# Designing a minibinder for ribosomal protein uS15

How can a small protein cover exposed leucines and valines while accommodating the positively charged arginines and lysines around them? That is the problem posed by this mostly helical site on small ribosomal subunit protein uS15 from Candidatus Berkelbacteria.

Target sequence: MPAKNPAAKPAAKKSTPAPKKKVAPKAPVSLVEQYRTHKTDTGSTEVQIAQLTDQVEELAKHLKKHGKDQDSRRGLLMMVGKRRRLLNYLKKSNEDRYKEVVVDLKLRK

Starting binder, with 67 residues and two helices: NAELEAEYRRLSREWVEIADALIDLMNKIAAGESEDEEEDNRRVDRYRSQLEAIDARLDELGAELAQ

The predicted pose of the binder on its target:
């Protein structure tokens, strides 16, 4: 039994700690993640608020029947937070449009 | 583990009830019907914190019940 490849696992572990990540993600792309509702669109802030309002109500109805759905629970909290931020932004930046959205939300239901 | 299952169901119902109250409050604020937006916004933050805490407990209970 002499011959056995000395198992020269060649290499073995060249464990390369290859760290070449640039640290800085202060790329504008981070800011763009805000719009990653990603198919949305064109709509302005007002359209996003209206869509989130509908989605929140639909998801809340879903959760009354399916309270174990944890992904939906997290989605609801996230949408509620986003809608609140968009409404606050609109109120500070354009109160006339904010008032229009408020009336429109009442008219939708 | 009947106690764990009962607590899971109770917390799931409580989560949904608090979420419903949160949505109502946010709809009231969005409709411009809030008489004190600063206080109502604090109530929103409190509801969200309660929901996050219950959600974390539901995750723990669900993992224990699945074992």
């Amino acid at each position: 039994m002499p011959a056995k490849n000395p198992a020269a696992k060649p290499a073995a572990k060249k464990s390369t700690p290859a760290p070449k990540k640039k640290v800085a993600p202060k790329a504008p792309v981070s800011l763009v993640e805000q719009y990653r509702t990603h198919k949305t669109d064109t709509g302005s802030t007002e359209v996003q608020i209206a869509q989130l309002t509908d989605q929140v109500e639909e998801l809340a109805k879903h959760l009354k029947k399916h309270g174990k759905d944890q992904d939906s629970r997290r989605g609801l909290l996230m949408m509620v937070g986003k809608r609140r931020r968009l409404l606050n932004y609109l109120k500070k930046s354009n109160e006339d449009r904010y008032k229009e959205v408020v009336v429109d939300l009442k008219l939708r239901k | 583990n009947a106690e764990l299952e009962a607590e899971y169901r109770r917390l799931s119902r409580e989560w949904v009830e608090i979420a419903d109250a949160l949505i109502d409050l946010m709809n009231k604020i969005a409709a411009g019907e809030s008489e004190d937006e600063e206080e109502d916004n604090r109530r929103v933050d409190r509801y969200r914190s309660q929901l996050e805490a219950i959600d974390a407990r539901l995750d723990e209970l669900g993992a224990e019940l699945a074992q």

All structures are predicted, and each change's effect is inferred from a computed assessment of the interface rather than measured. Each variant is made from, and compared with, the incumbent: the best design so far.

## Variant 1

Q: What does M26V+N41T+D55E do to the starting design?

A: The modelled interaction gets much weaker. Originally, M26 on helix 1 lies against target V80 and R84. On helix 2, N41 hydrogen-bonds to target R84 and D55 forms a salt bridge with target R73. The variant cannot be placed reliably, so its contacts are unknown. Valine shortens the reach at 26, and both valine and threonine are poor helix formers, but no single change can be blamed.

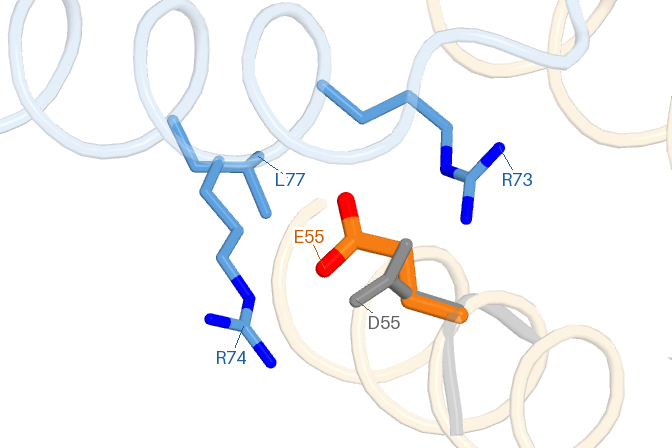
D55E near target R73, R74 and L77, overlaid on the earlier pose, with the old side chain gray, the new one orange and target residues blue. These views use one predicted model apiece and draw its polar contacts as dashes; the text counts only contacts that most of the models share.

## Variant 2

Q: How does N41Q fare alone?

A: Predicted affinity decreases. Glutamine keeps the amide that N41 offers to target R84 but carries it one methylene farther out. No dependable pose emerges, though the result suggests that this hydrogen bond is sensitive to side-chain length.

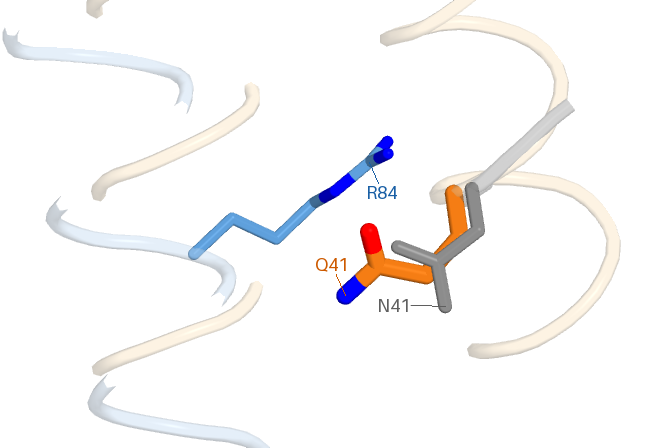
N41Q beside target R84.

## Variant 3

Q: What follows from A30L+L51R+L58F?

A: The variant underperforms badly in silico. In the incumbent, A30 only grazes target R83, L87, V102 and L105, while L51 meets target L77 and L58 meets target R73. Arginine at 51 would replace a nonpolar contact with a positive charge facing an already positive surface. That is a plausible cost, but the pose is uncertain and the added bulk at 30 or 58 could also matter.

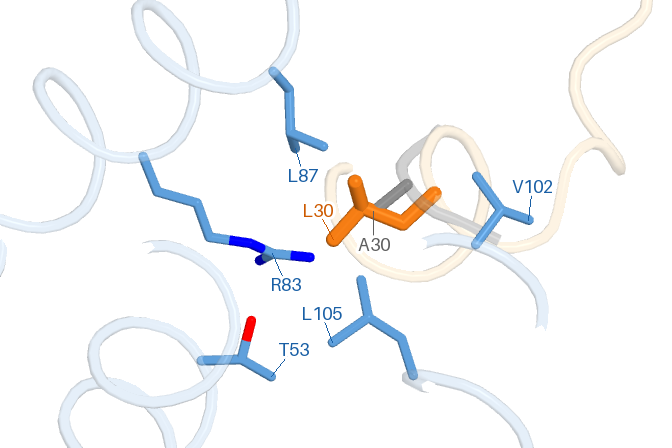
A30L overlaid on the earlier pose, near target R83, L87, V102 and L105.

## Variant 4

Q: Where does I23N+D45E+D59E rank?

A: It is inferior by the score. Binder I23 originally touches target V56, while D45 pairs with target R84 and D59 with target R73 and R74. Asparagine makes a hydrophobic contact polar, and the glutamates keep their charge but alter its reach. Either effect could contribute, and the model gives no trustworthy arrangement to distinguish them.

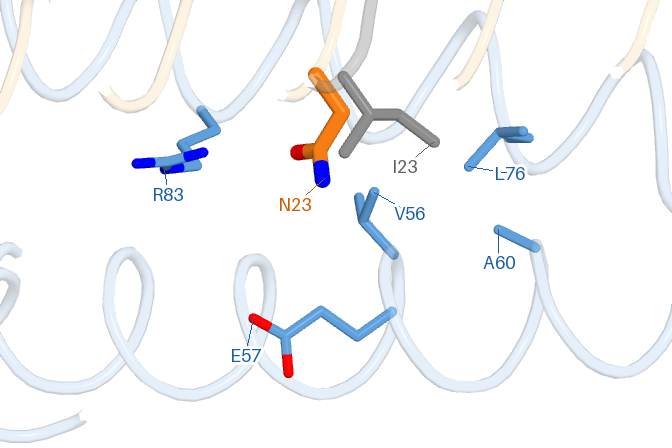
I23N with target V56, E57 and A60 among its neighbors.

## Variant 5

Q: What is the effect of V16L+N27P+G32A?

A: The combination is computed to be unfavorable. In the incumbent, V16 rests against target K64, N27 hydrogen-bonds to target R83, and loop residue G32 brushes target V102. Proline removes the side-chain amide and lacks the backbone NH needed for helical hydrogen bonding. Distortion of helix 1 is a reasonable guess, although three simultaneous changes and an unresolved pose leave the cause open.

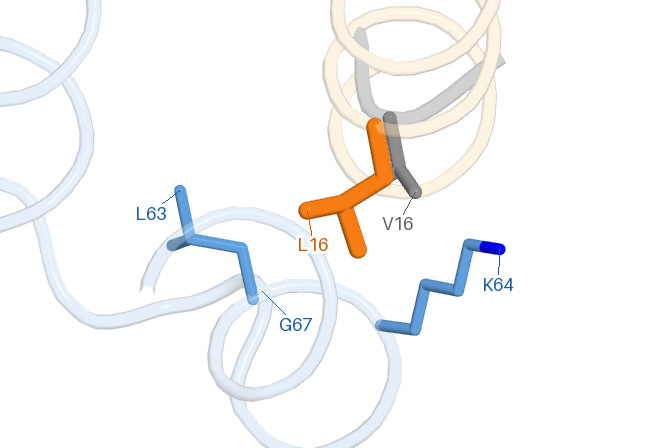
V16L superimposed on the earlier pose beside target L63, K64 and G67.

## Variant 6

Q: How does the design respond to L51V?

A: The modelled interaction weakens. Binder L51 reaches from helix 2 to target L77. Valine is also nonpolar, but it is shorter and less suited to a helix. The new contacts cannot be established, yet hydrophobicity alone seems insufficient here.

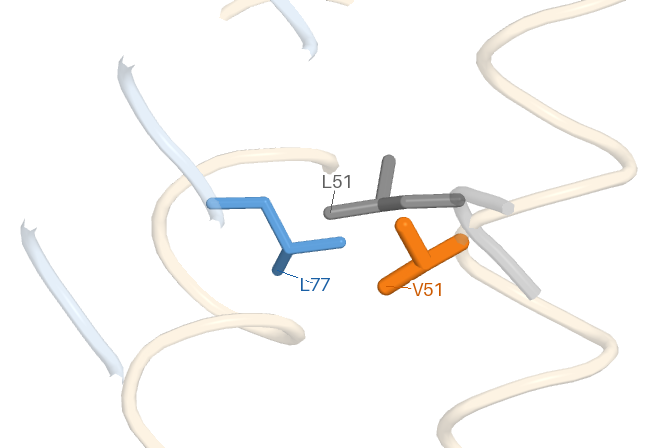
L51V beside target L77.

## Variant 7

Q: What happens with W15E?

A: Predicted affinity falls sharply. Binder W15 projects from helix 1 into a patch formed by target L63, R73, L76 and L77. With glutamate there, the model finds no convincing placement. A negative charge might appear to suit the arginine, but losing the ring and bringing a carboxylate toward the leucines probably outweighs that attraction.

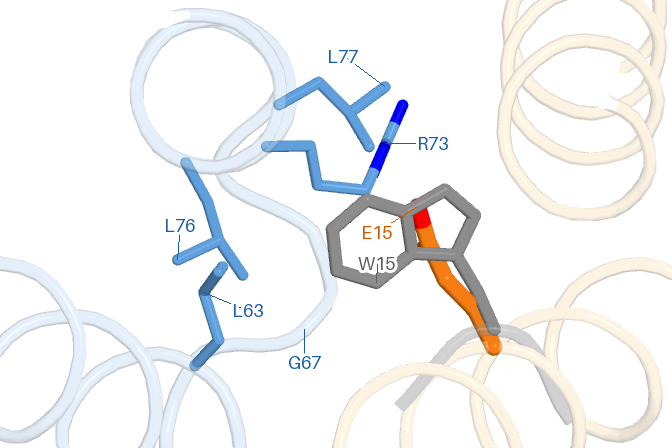
W15E overlaid on the earlier pose among target L63, R73, L76 and L77.

## Variant 8

Q: How does N41H compare with the incumbent?

A: It underperforms in silico. Histidine can form hydrogen bonds, but its ring is larger and differently shaped than the amide that meets target R84. Like glutamine, it leaves the pose uncertain. Both results suggest that binder position 41 prefers asparagine's compact geometry.

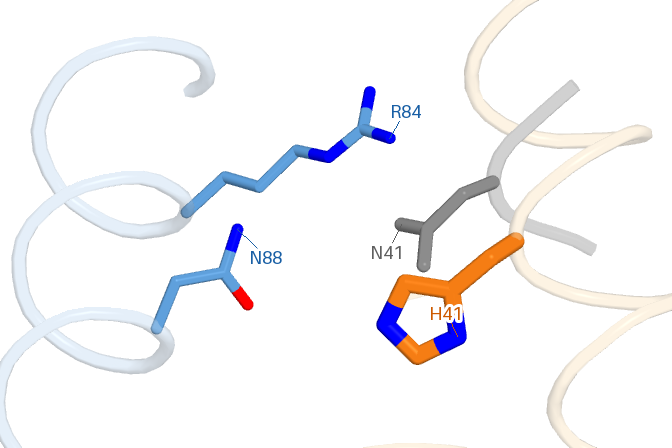
N41H near target R84 and N88.

## Variant 9

Q: What does N27Q do?

A: This change is computed to be unfavorable, so the starting design remains the incumbent. Binder N27, late in helix 1, hydrogen-bonds to target R83. A longer side chain may position its amide less well, though there is no reliable structure in which to check this.

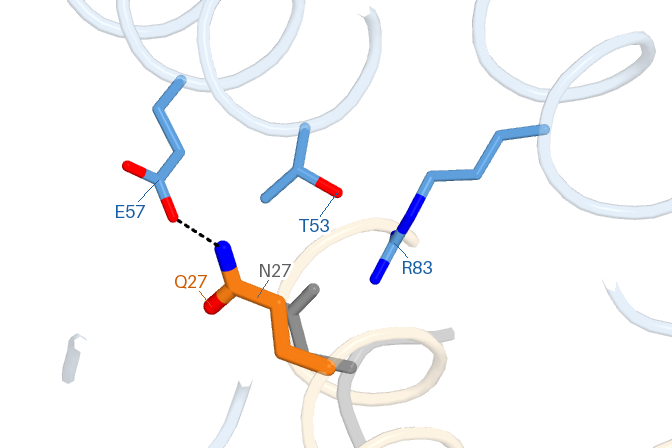
N27Q near target T53, E57 and R83.

## Variant 10

Q: How does I23P+R48L+D59A fare?

A: Predicted affinity goes down. Binder R48 sits close to target R84, so leucine could relieve repulsion between like charges. However, proline replaces the isoleucine touching target V56 and may disrupt helix 1, while alanine cannot keep D59's salt bridges to target R73 and R74. The variant's placement is unclear, and these costs could mask any benefit at 48.

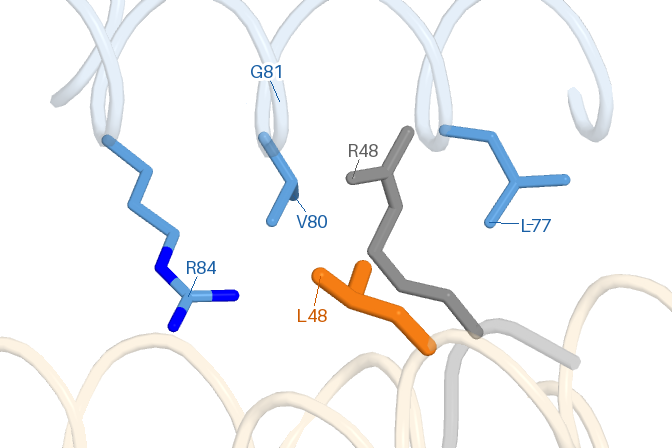
R48L with target L77, V80, G81 and R84.

## Variant 11

Q: What happens with W15F?

A: The modelled interaction gets stronger, and this variant becomes the incumbent. F15 keeps tryptophan's contacts with target L63, R73, L76 and L77. Elsewhere, binder N27 gains a hydrogen bond to target E57, binder R48 meets target V80, and binder D55 meets target L77. The smaller ring may let the helices settle more snugly. Together with W15E, this suggests that the patch needs a nonpolar partner but not tryptophan's full bulk.

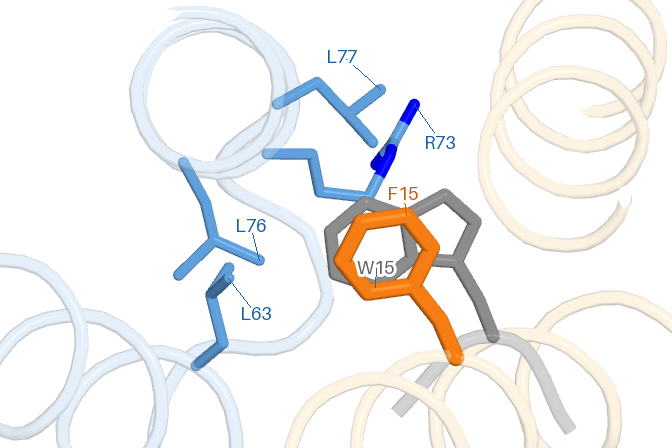
W15F among target L63, R73, L76 and L77.

## Variant 12

Q: What follows from I23F+G32P+L58A?

A: By the score, it is far inferior to the F15 incumbent. Phenylalanine adds bulk where I23 meets target V56, proline restricts the binder's loop near target V102, and alanine removes most of the side chain lying against target R73. Crowding, loop strain and lost packing are all possible, with no credible pose to decide among them.

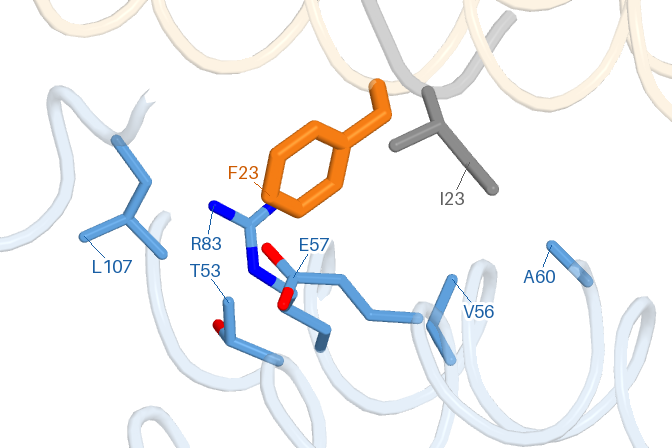
I23F near target T53, V56, E57 and A60.

## Variant 13

Q: Where does N27H+A30E+A31N rank?

A: It outperforms the incumbent by a wide margin in silico, and all three changes are carried forward. They cluster at the end of helix 1. Where alanine made only glancing contact, E30 forms a salt bridge with target R83 and both touches and hydrogen-bonds to target T53. H27 keeps the hydrogen bond to target E57 but loses the one to R83, and N31 gives up alanine's contact with target K106.

Binder M26 also trades target V80 for T53 and V56, while binder E37 and V44 lose their contacts with target K91 and R84, respectively. The new charge pair at 30 is an appealing explanation for the gain, but no variant isolates it.

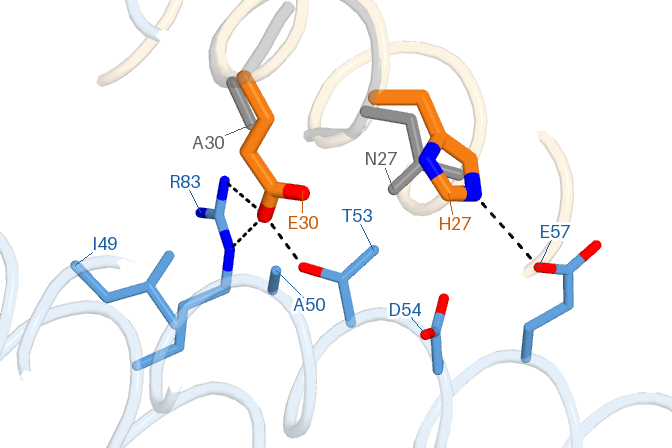
A30E and N27H near target T53, E57 and R83, with the old binder overlaid on the new pose.

## Variant 14

Q: What is the effect of S12A?

A: Predicted affinity is about the same, and the incumbent keeps serine. Binder S12, on helix 1, touches target loop residue G67 and hydrogen-bonds to its backbone. Alanine keeps the contact without the bond. That bond may contribute little, or alanine's preference for helices may offset its loss.

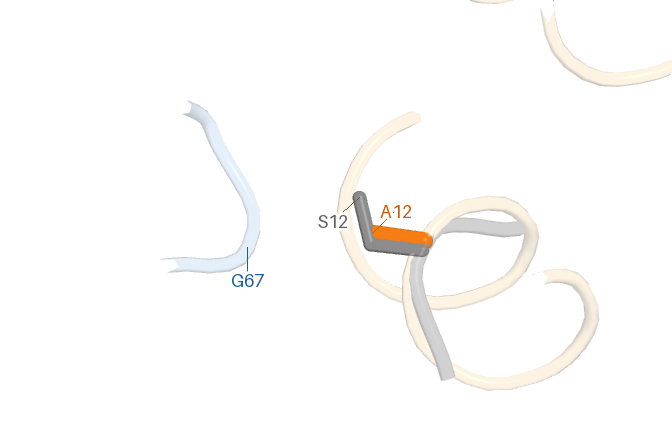
S12A beside target G67.

## Variant 15

Q: How does the design respond to R48Q?

A: The change is computed to be roughly neutral and is not kept. In the incumbent, R48 lies against target V80 and G81, whereas Q48 hydrogen-bonds to target R84. The binder shifts, restoring the contacts of its M26, E37 and N41 with target V80, K91 and R84, respectively. Meanwhile, binder S12 loses its hydrogen bond to target G67, and binder L22 and I23 lose contact with target V80 and E57. Gains and losses appear to cancel.

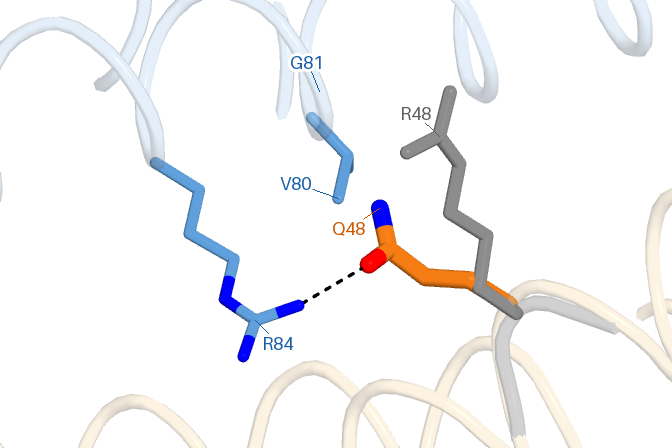
R48Q near target V80, G81 and R84, with the old binder superimposed on the new pose.

## Variant 16

Q: What does A6R do?

A: The modelled interaction is essentially unchanged, so the incumbent stays. Position 6 lies early in helix 1, where neither alanine nor arginine makes a persistent target contact. The added charge is probably too remote to matter.

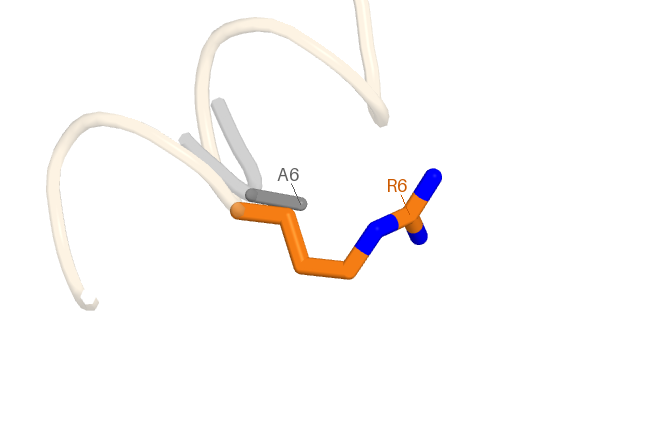
A6R, with no target residue close enough to be drawn.

## Variant 17

Q: How does Y8Q+R48Q+D55S fare?

A: Predicted affinity increases, making this variant the incumbent. Q8 keeps tyrosine's contact with target K68 but loses its hydrogen bond to target R73. Q48 again hydrogen-bonds to target R84. S55 gives up aspartate's salt bridges to target R73 and R74 and its contact with L77, instead nestling against R73 with hydrogen bonds, including through backbone.

As the pose shifts, binder M26 moves from target T53 back to V80, E30 meets target V102, and E37 regains target K91. Binder L22 and I23 lose target V80 and E57, respectively. Since R48Q alone is neutral, the gain presumably involves Y8Q or D55S, perhaps in concert with it.

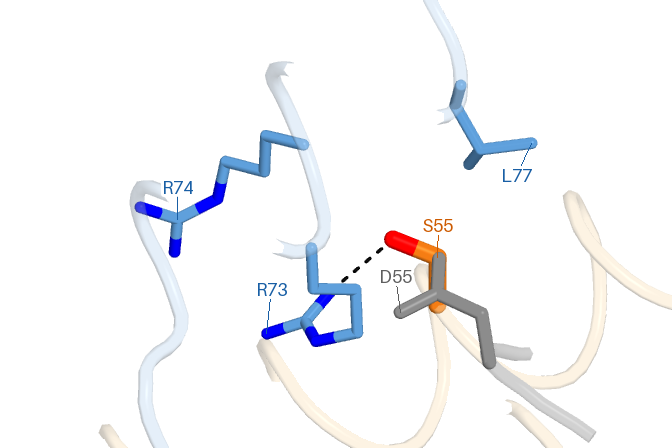
D55S beside target R73, R74 and L77.

## What this target wants from a binder

The best design is variant 17, which carries Y8Q+W15F+N27H+A30E+A31N+R48Q+D55S. It far outperforms the start in silico, and its interface is predicted with confidence.

Final sequence: NAELEAEQRRLSREFVEIADALIDLMHKIENGESEDEEEDNRRVDRYQSQLEAISARLDELGAELAQ

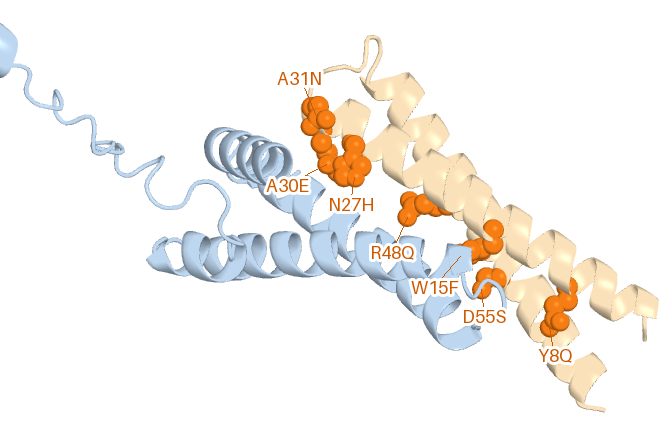
The final complex, with the target pale blue, the binder pale orange and side chains that differ from the start as orange spheres.

The predictions favor a nonpolar center. Binder F15 covers target R73, L76 and L77, and L51 also meets target L77. Phenylalanine is preferred to tryptophan at 15, and leucine to valine at 51. Binder V16, I23 and M26 extend this surface to target L63, V56 and V80.

Around that center, they favor acidic and neutral polar partners for the target's positive charges. Binder D20, E30, E37 and D45 pair with target K64, R83, K91 and R84, respectively, and binder D59 with target R73 and R74. Binder N41 and Q48 hydrogen-bond to target R84, while S55 and L58 meet target R73. The support for E30 and S55 comes only from combined changes.

The predictions argue against a carboxylate at binder position 15, a shorter side chain at 51, a larger one at 41, and glutamine at 27. Prolines and arginine at 51 also look risky, although they appear only alongside other changes. Positions 6 and 12 tolerate the substitutions tried, whereas several other positions seem to need the right shape and reach as well as the right chemistry.